Side-chain swaps in a minibinder against a DUF433 protein

The target is a DUF433 domain-containing protein from Cyanophyceae.

Target sequence: MSSLVISQHIEITSGICGGKPRIAGHRIKVQDIVIWHERMGMSPDEIIYHHPTITLADVYAALAYYHDNREEIRRQLEAGETFAKQLQGNKPSLIEKILN

Starting minibinder sequence: MLATLKAFVERGKFIHNNVKNPDERKRRQLALLEETIAKMSHPKVRAGLEEFRRRLAAEDDPSKQFVIAKVYLEVFQAVYRELKRRAEAAAHHN

Predicted complex (target, then binder):
Amino acid sequence: MSSLVISQHIEITSGICGGKPRIAGHRIKVQDIVIWHERMGMSPDEIIYHHPTITLADVYAALAYYHDNREEIRRQLEAGETFAKQLQGNKPSLIEKILN
Amino acid sequence: MLATLKAFVERGKFIHNNVKNPDERKRRQLALLEETIAKMSHPKVRAGLEEFRRRLAAEDDPSKQFVIAKVYLEVFQAVYRELKRRAEAAAHHN
Repeated sequence: MSSLVISQHIEITSGICGGKPRIAGHRIKVQDIVIWHERMGMSPDEIIYHHPTITLADVYAALAYYHDNREEIRRQLEAGETFAKQLQGNKPSLIEKILN
Repeated sequence: MLATLKAFVERGKFIHNNVKNPDERKRRQLALLEETIAKMSHPKVRAGLEEFRRRLAAEDDPSKQFVIAKVYLEVFQAVYRELKRRAEAAAHHN
């Protein structure tokens, strides 16, 4: 007996996108949809214009997942920001290590 | 070695900016890295390229892959510019 927790739109798979929730069959994460829609103000129609391999249903499912899992997704967004800032901040040290 | 490093940065930026599919982008970046490492005579530049390859190969999150590639390509651009400057300066002291 199995249960269907995430429908045909959202998938969590170990080893894919760091095990983070994503649009099924794609490397587009729920958190990516959240950034585009919530932070950048893109409508769902604008999102699929730029990512035509996903559907409007995929976008709305990702937003629904986000609203049901806000703390999880916010934590993932913060971790991603921290990763980017730390790696960019290491750039001068990486340059110096190679040159010296 | 400067020509090899210049070509790496140019080709790496092209892949980074133009290949949309993240699995294909990672595959092509890793292939370019392997090619470049094999031809790189400068041991510290080669070690840096190997670290870039290692970090990129280990990362399965496309957003993090993108950040890794962006930062390392900027690193190697800066390294290229400085090594070129040093080579030109050395030529003027002869």

All structures and effects on binding described here were computed rather than measured.

The first round made the swap R86K, which was predicted to be tolerated. Arg86, in the binder's fourth helix, had rested against the target's Leu99 and hydrogen-bonded to its backbone. The shorter lysine only grazed Leu99, suggesting that these contacts contributed little. The starting design remained the parent sequence, which was replaced only when a swap improved on it.

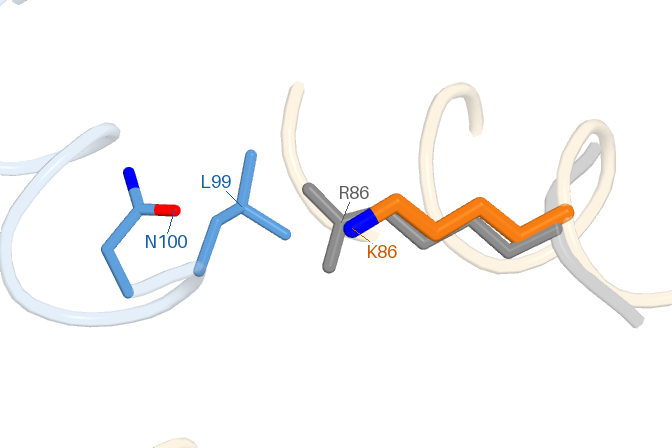
R86K near the target's Leu99 and Asn100, with the old side chain in gray, the new one in orange and target residues in blue. Dashes in these pictures mark polar contacts in a single prediction; the text follows the consensus of the predictions, so the two can differ.

E82K, one helical turn earlier, was predicted to leave binding essentially unchanged. Glutamate and lysine both lay against the target's Leu99. Each has a nonpolar stem beneath its charged tip, which may be why the charge could be reversed. The swap was not kept.

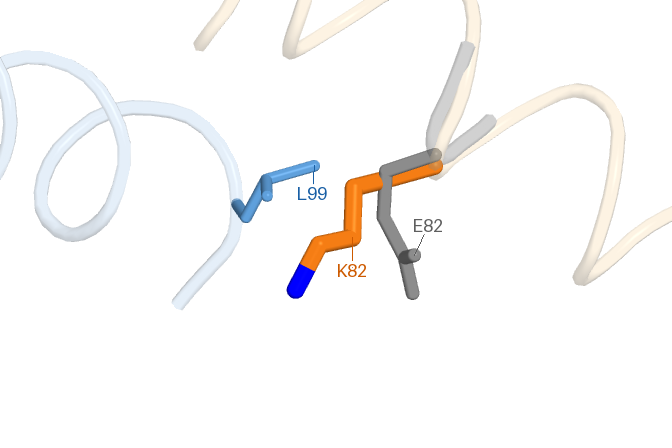
E82K beside the target's Leu99.

V79M was predicted to destabilize the complex severely. The binder's Val79 had nestled against Ile95, Ile98 and Leu99 in the target's last helix. Methionine kept the latter two but lost Ile95, and the hydrogen bonds from binder Asp60 to target Cys17 and from binder Arg86 to target Leu99 disappeared. The longer side chain probably did not fit and disturbed how the helices met, so valine stayed.

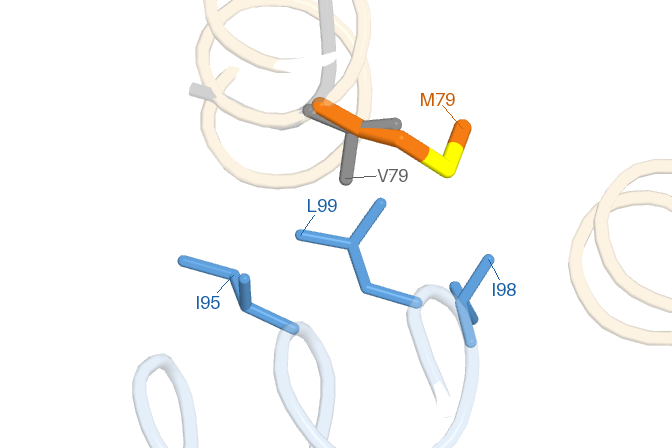
V79M with the target's Ile95, Ile98 and Leu99.

The pair P22L+D61G was predicted to weaken binding. Pro22, in the binder's second helix, had touched the target's Arg27, whereas leucine only brushed His51. Asp61, in the loop before the binder's fourth helix, had formed salt bridges with the target's Lys20 and Lys29, which glycine cannot make. Neighboring Asp60 also lost its hydrogen bonds. Removing an acid from between two lysines is a plausible cause, but the swaps were not separated, and both were dropped.

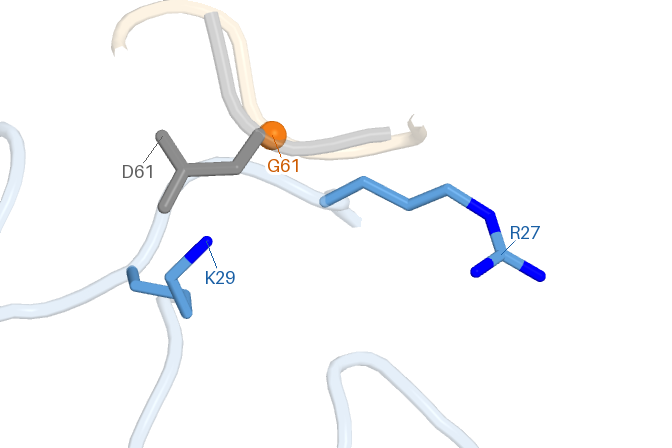
D61G near the target's Arg27 and Lys29, with the old binder laid onto the new pose.

For D60N+P62L, the predicted effect was neutral. The binder's Asp60 had touched the target's Gly15 and hydrogen-bonded to the backbone of Cys17 and Gly18, while asparagine merely skimmed Arg27. At the start of the fourth helix, leucine exchanged proline's contacts with the target's Cys17 and Arg27 for one with Ile28. Binder Asp61 lost its bridge to target Lys20, but the binder gained contacts with the target's His50 and His51. Gains and losses may have cancelled, and the parent sequence stood.

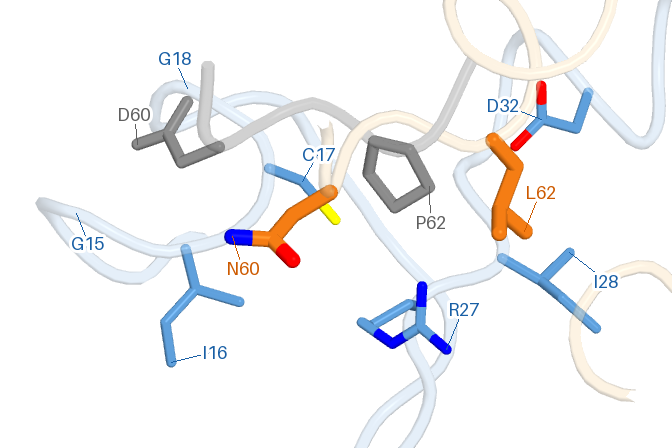
D60N+P62L with the target's Gly15, Cys17, Gly18, Arg27 and Ile28.

D60R was predicted to be damaging and was discarded. Arginine gave up the hydrogen bonds to the target's Cys17 and Gly18 and lay only loosely by Gly15 and Gly18. Asparagine had lost those bonds too without a net penalty, albeit alongside another swap. Arginine's bulk, or its positive charge near a lysine-bearing part of the target, may therefore have been the problem.

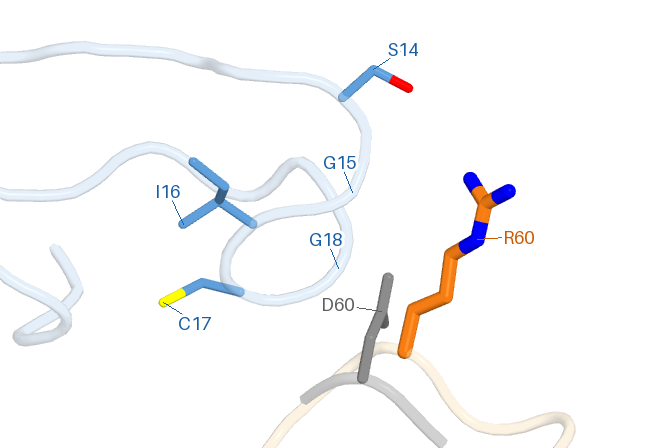
D60R beside the target's Ser14 through Gly18.

K64R was predicted to strengthen binding. In the binder's fourth helix, both lysine and arginine lay against the target's Phe83 and near the like charge of its Lys20, so the contacts did not explain the gain. One possibility is that arginine's flat guanidinium group suits an aromatic neighbor better than lysine's amine does. This variant became the parent sequence.

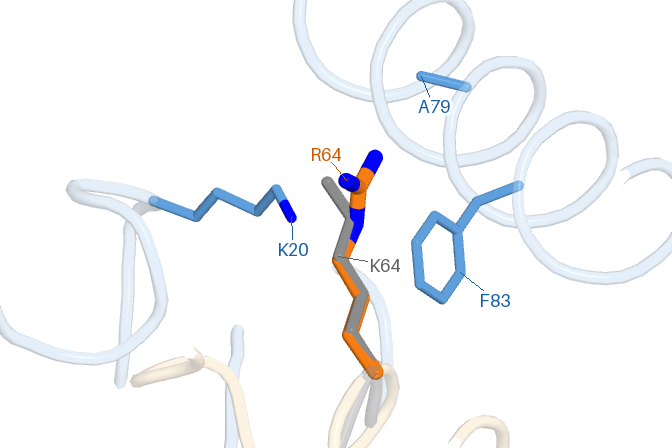
K64R with the target's Lys20, Ala79 and Phe83.

T36G made no appreciable difference to predicted binding. This position in the binder's second helix had no steady contact with the target as either residue. A salt bridge between binder Glu51 and target Lys97 vanished at no evident cost. Threonine was retained.

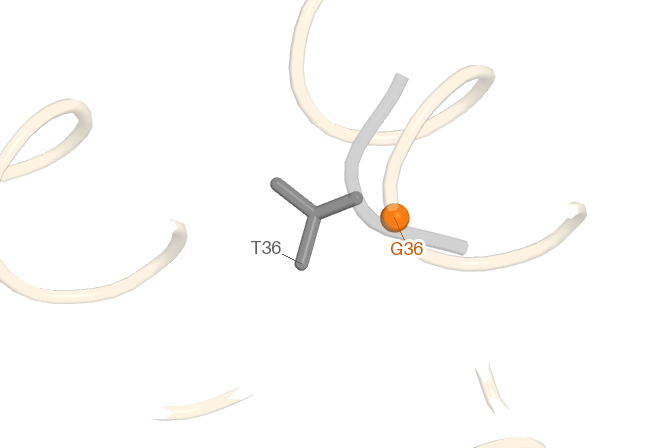
T36G, with no target residue close enough to be drawn.

The next round, P62F, was predicted to be advantageous. Where proline had touched the target's Cys17 and Arg27, phenylalanine spread across Arg27, Ile28, Asp32 and Trp36. The binder's Lys20 and Asn21 also engaged the target's His50, and its Pro22 reached Trp36, although Asp23 and Asp60 lost contacts. A broad aromatic ring seems to have covered this patch better than proline or the earlier leucine. Phe62 joined Arg64 in the parent sequence.

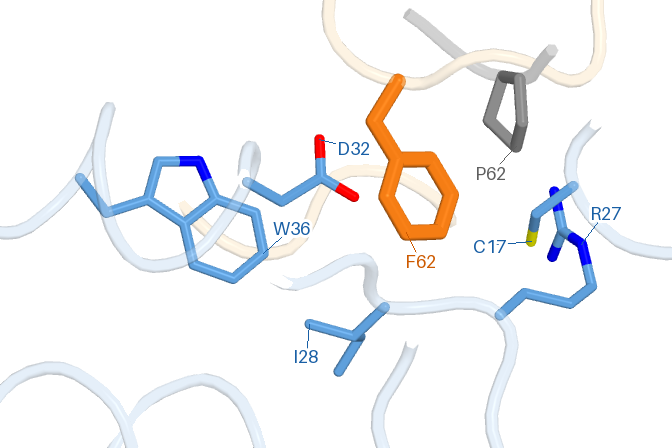
P62F with the target's Cys17, Arg27, Ile28, Asp32 and Trp36.

T36G, repeated in this new background, was predicted to be tolerated. The position still made no lasting contact with the target, and nothing changed elsewhere at the interface. The swap was again left out.

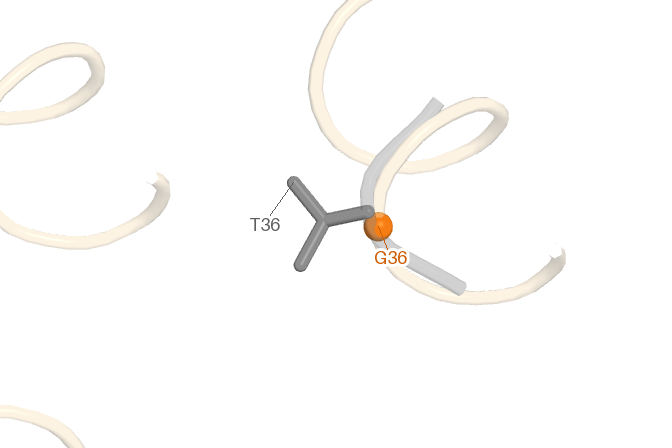
T36G in the Phe62 background, with no target residue near enough to show.

With F66Y, the complex was predicted to be about as stable as before. Phe66, in the binder's fourth helix, had no steady partner on the target, while tyrosine reached Met40. The added contact was apparently too peripheral to matter, and phenylalanine stayed.

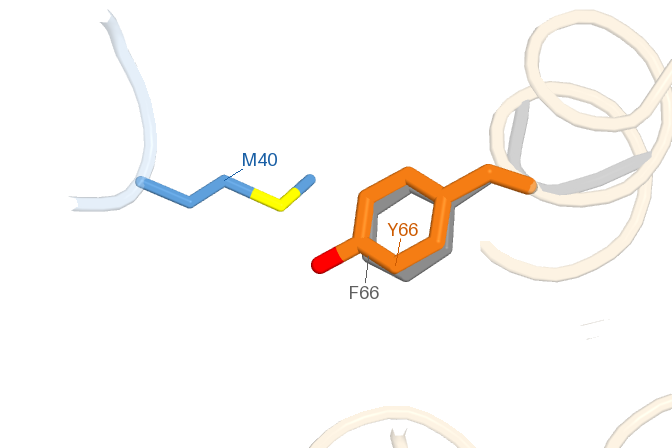
F66Y beside the target's Met40.

P22A+R55A was predicted to neither strengthen nor weaken binding. Proline had been touching the target's Trp36 and His51, and alanine kept only a glancing contact with His51. Trimming Arg55 in the binder's third helix removed a faint contact with the target's Leu87, which binder Val67 also ceased to touch. These contacts seemed dispensable, but the pair offered no gain and was set aside.

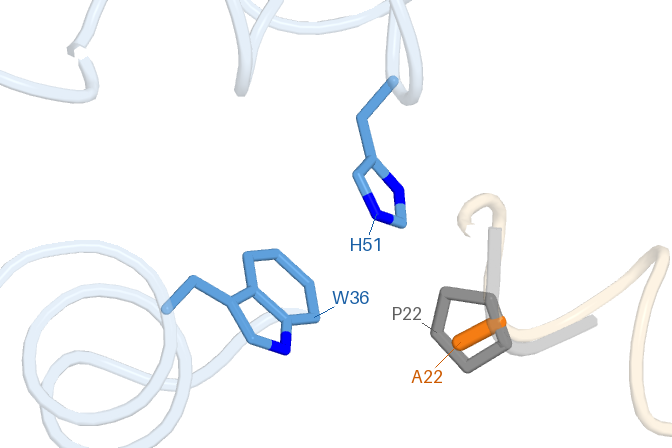
P22A with the target's Trp36 and His51.

The swaps E51D+A69S were predicted to be tolerated. Glu51, in the binder's third helix, had formed a salt bridge with the target's Lys97. The shorter aspartate lost it and only brushed Leu94, while binder position 69 made no steady contact as alanine or serine. Exposed salt bridges often add little because water competes for both charges, which may apply here. Neither swap was kept.

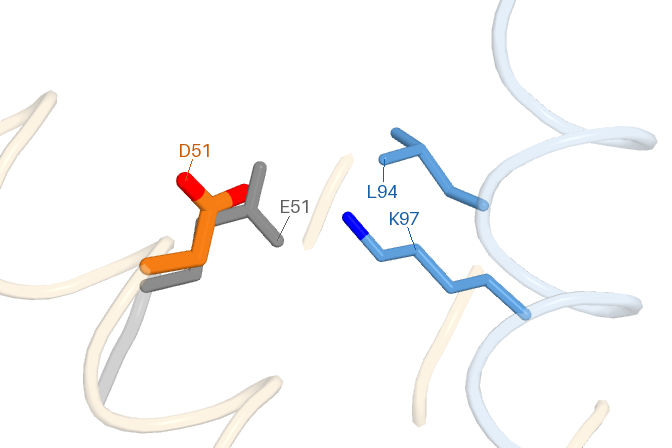
E51D near the target's Leu94 and Lys97.

R64M was predicted to be severely damaging. Methionine still lay against the target's Phe83 and even added Gly80, while binder Val67 lost the target's Leu87. That same loss had been harmless with P22A+R55A, so the contacts did not account for the large drop. Taken with K64R, the result suggests that a nonpolar chain could not replace the guanidinium group here. Arg64 remained.

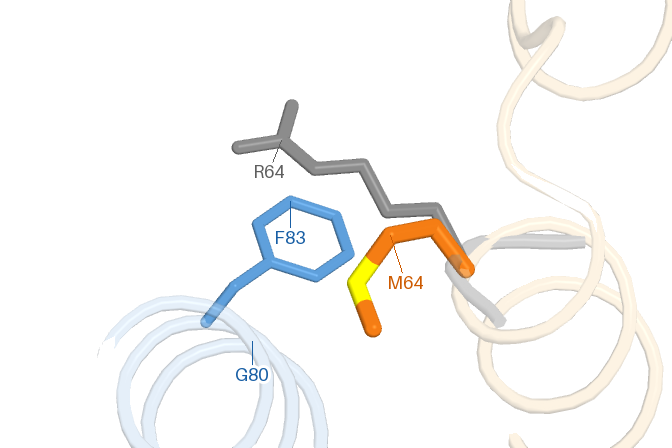
R64M with the target's Gly80 and Phe83.

P22A+S63F was predicted to stabilize the complex. Ser63, in the binder's fourth helix, had only skimmed the target's Gln31, Asp32 and Ile35. Phenylalanine settled against Ile35, Gly80 and Ala84, where the small glycine and alanine plausibly left room for a ring. Ala22 gave up proline's contact with the target's Trp36 but formed a backbone hydrogen bond to His51. Binder Phe66 also reached the target's Met40, while Val67 lost Leu87. The new ring is an appealing explanation, but neither swap was tested alone, so the gain belongs to the pair. Both entered the parent sequence.

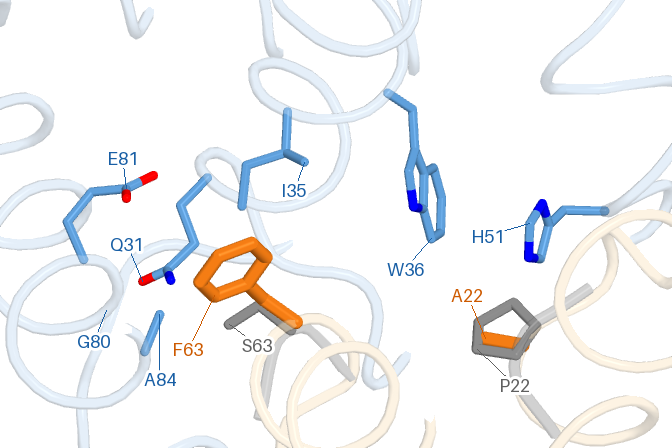
P22A+S63F with the target's Ile35, Trp36, His51, Gly80 and Ala84.

V79A was predicted to have little effect on binding. Alanine kept the target's Ile98 but no longer reached Ile95 or Leu99, and the binder's Val45 and Arg86 lost packing against the same target helix. Methionine had also lost Ile95, at great cost, so this site appeared more sensitive to crowding than to a gap. Valine was retained.

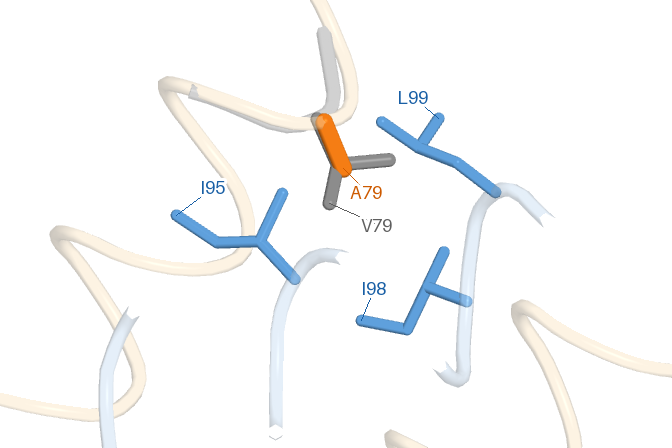
V79A with the target's Ile95, Ile98 and Leu99.

Predicted binding held steady with F66M. Methionine lost the contact that phenylalanine now made with the target's Met40, while binder Val67 regained Leu87. As with tyrosine, touching Met40 seemed optional, and the parent sequence was unchanged.

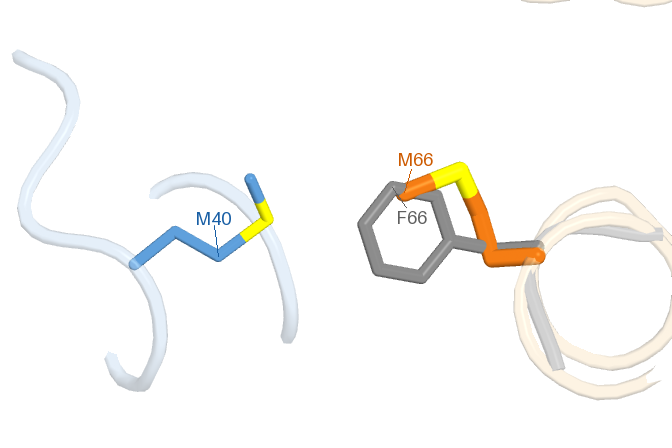
F66M near the target's Met40.

F63Y was predicted to be tolerated. Tyrosine kept the ring's contacts with the target's Ile35 and Gly80, traded Ala84 for Glu81, and hydrogen-bonded to that glutamate. The bond brought no net benefit, perhaps because both groups would otherwise be satisfied by water. Phenylalanine stayed.

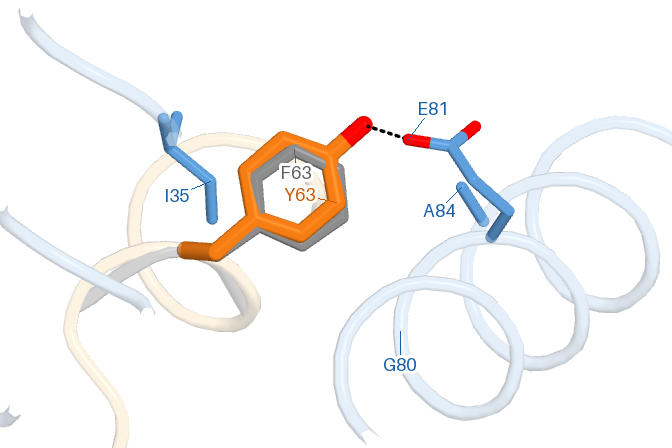
F63Y with the target's Ile35, Gly80, Glu81 and Ala84.

The best design overall carried P22A+P62F+S63F+K64R. It was predicted to bind far more strongly than the starting design, with a confidently modelled interface.

Final minibinder sequence: MLATLKAFVERGKFIHNNVKNADERKRRQLALLEETIAKMSHPKVRAGLEEFRRRLAAEDDFFRQFVIAKVYLEVFQAVYRELKRRAEAAAHHN

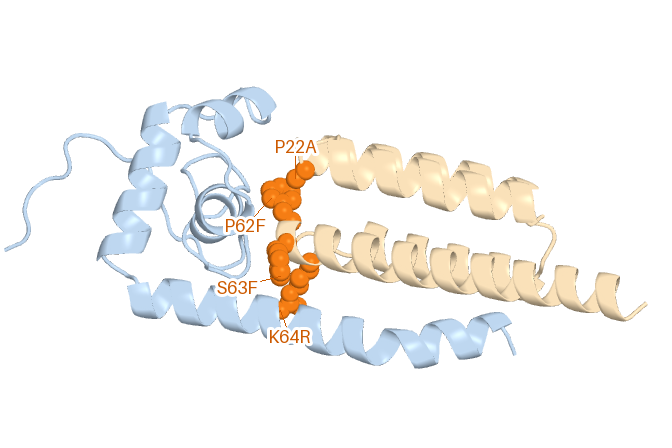
The final complex, with the target in pale blue, the binder in pale orange and side chains that differ from the start as orange spheres.

The predictions favor a binder that lays a largely nonpolar helix along the target from Phe83 to Leu99. The binder's Val67, Ile68, Val71, Tyr72, Val75, Phe76, Ala78 and Leu83 supplied much of that face, with Glu74 bridging to the target's Lys91, although none of these was varied. Position 79, facing the target's Ile95, Ile98 and Leu99, favored a compact side chain such as valine or alanine.

The predicted gains centered on the start of that binder helix. They favor phenylalanine at 62 against the target's Ile28 and Trp36, and arginine at 64 against Phe83. They also favor an aromatic ring at 63 by the target's Ile35 and Gly80, seen together with Ala22 near His51. Keeping binder Asp61 opposite the target's Lys29 looks prudent, though its removal was tested only in a pair. The swaps tried at binder positions 36, 51, 55, 66, 69, 82 and 86 mattered little. The predictions argue against arginine at 60 and, most strongly, against methionine at 64 or 79.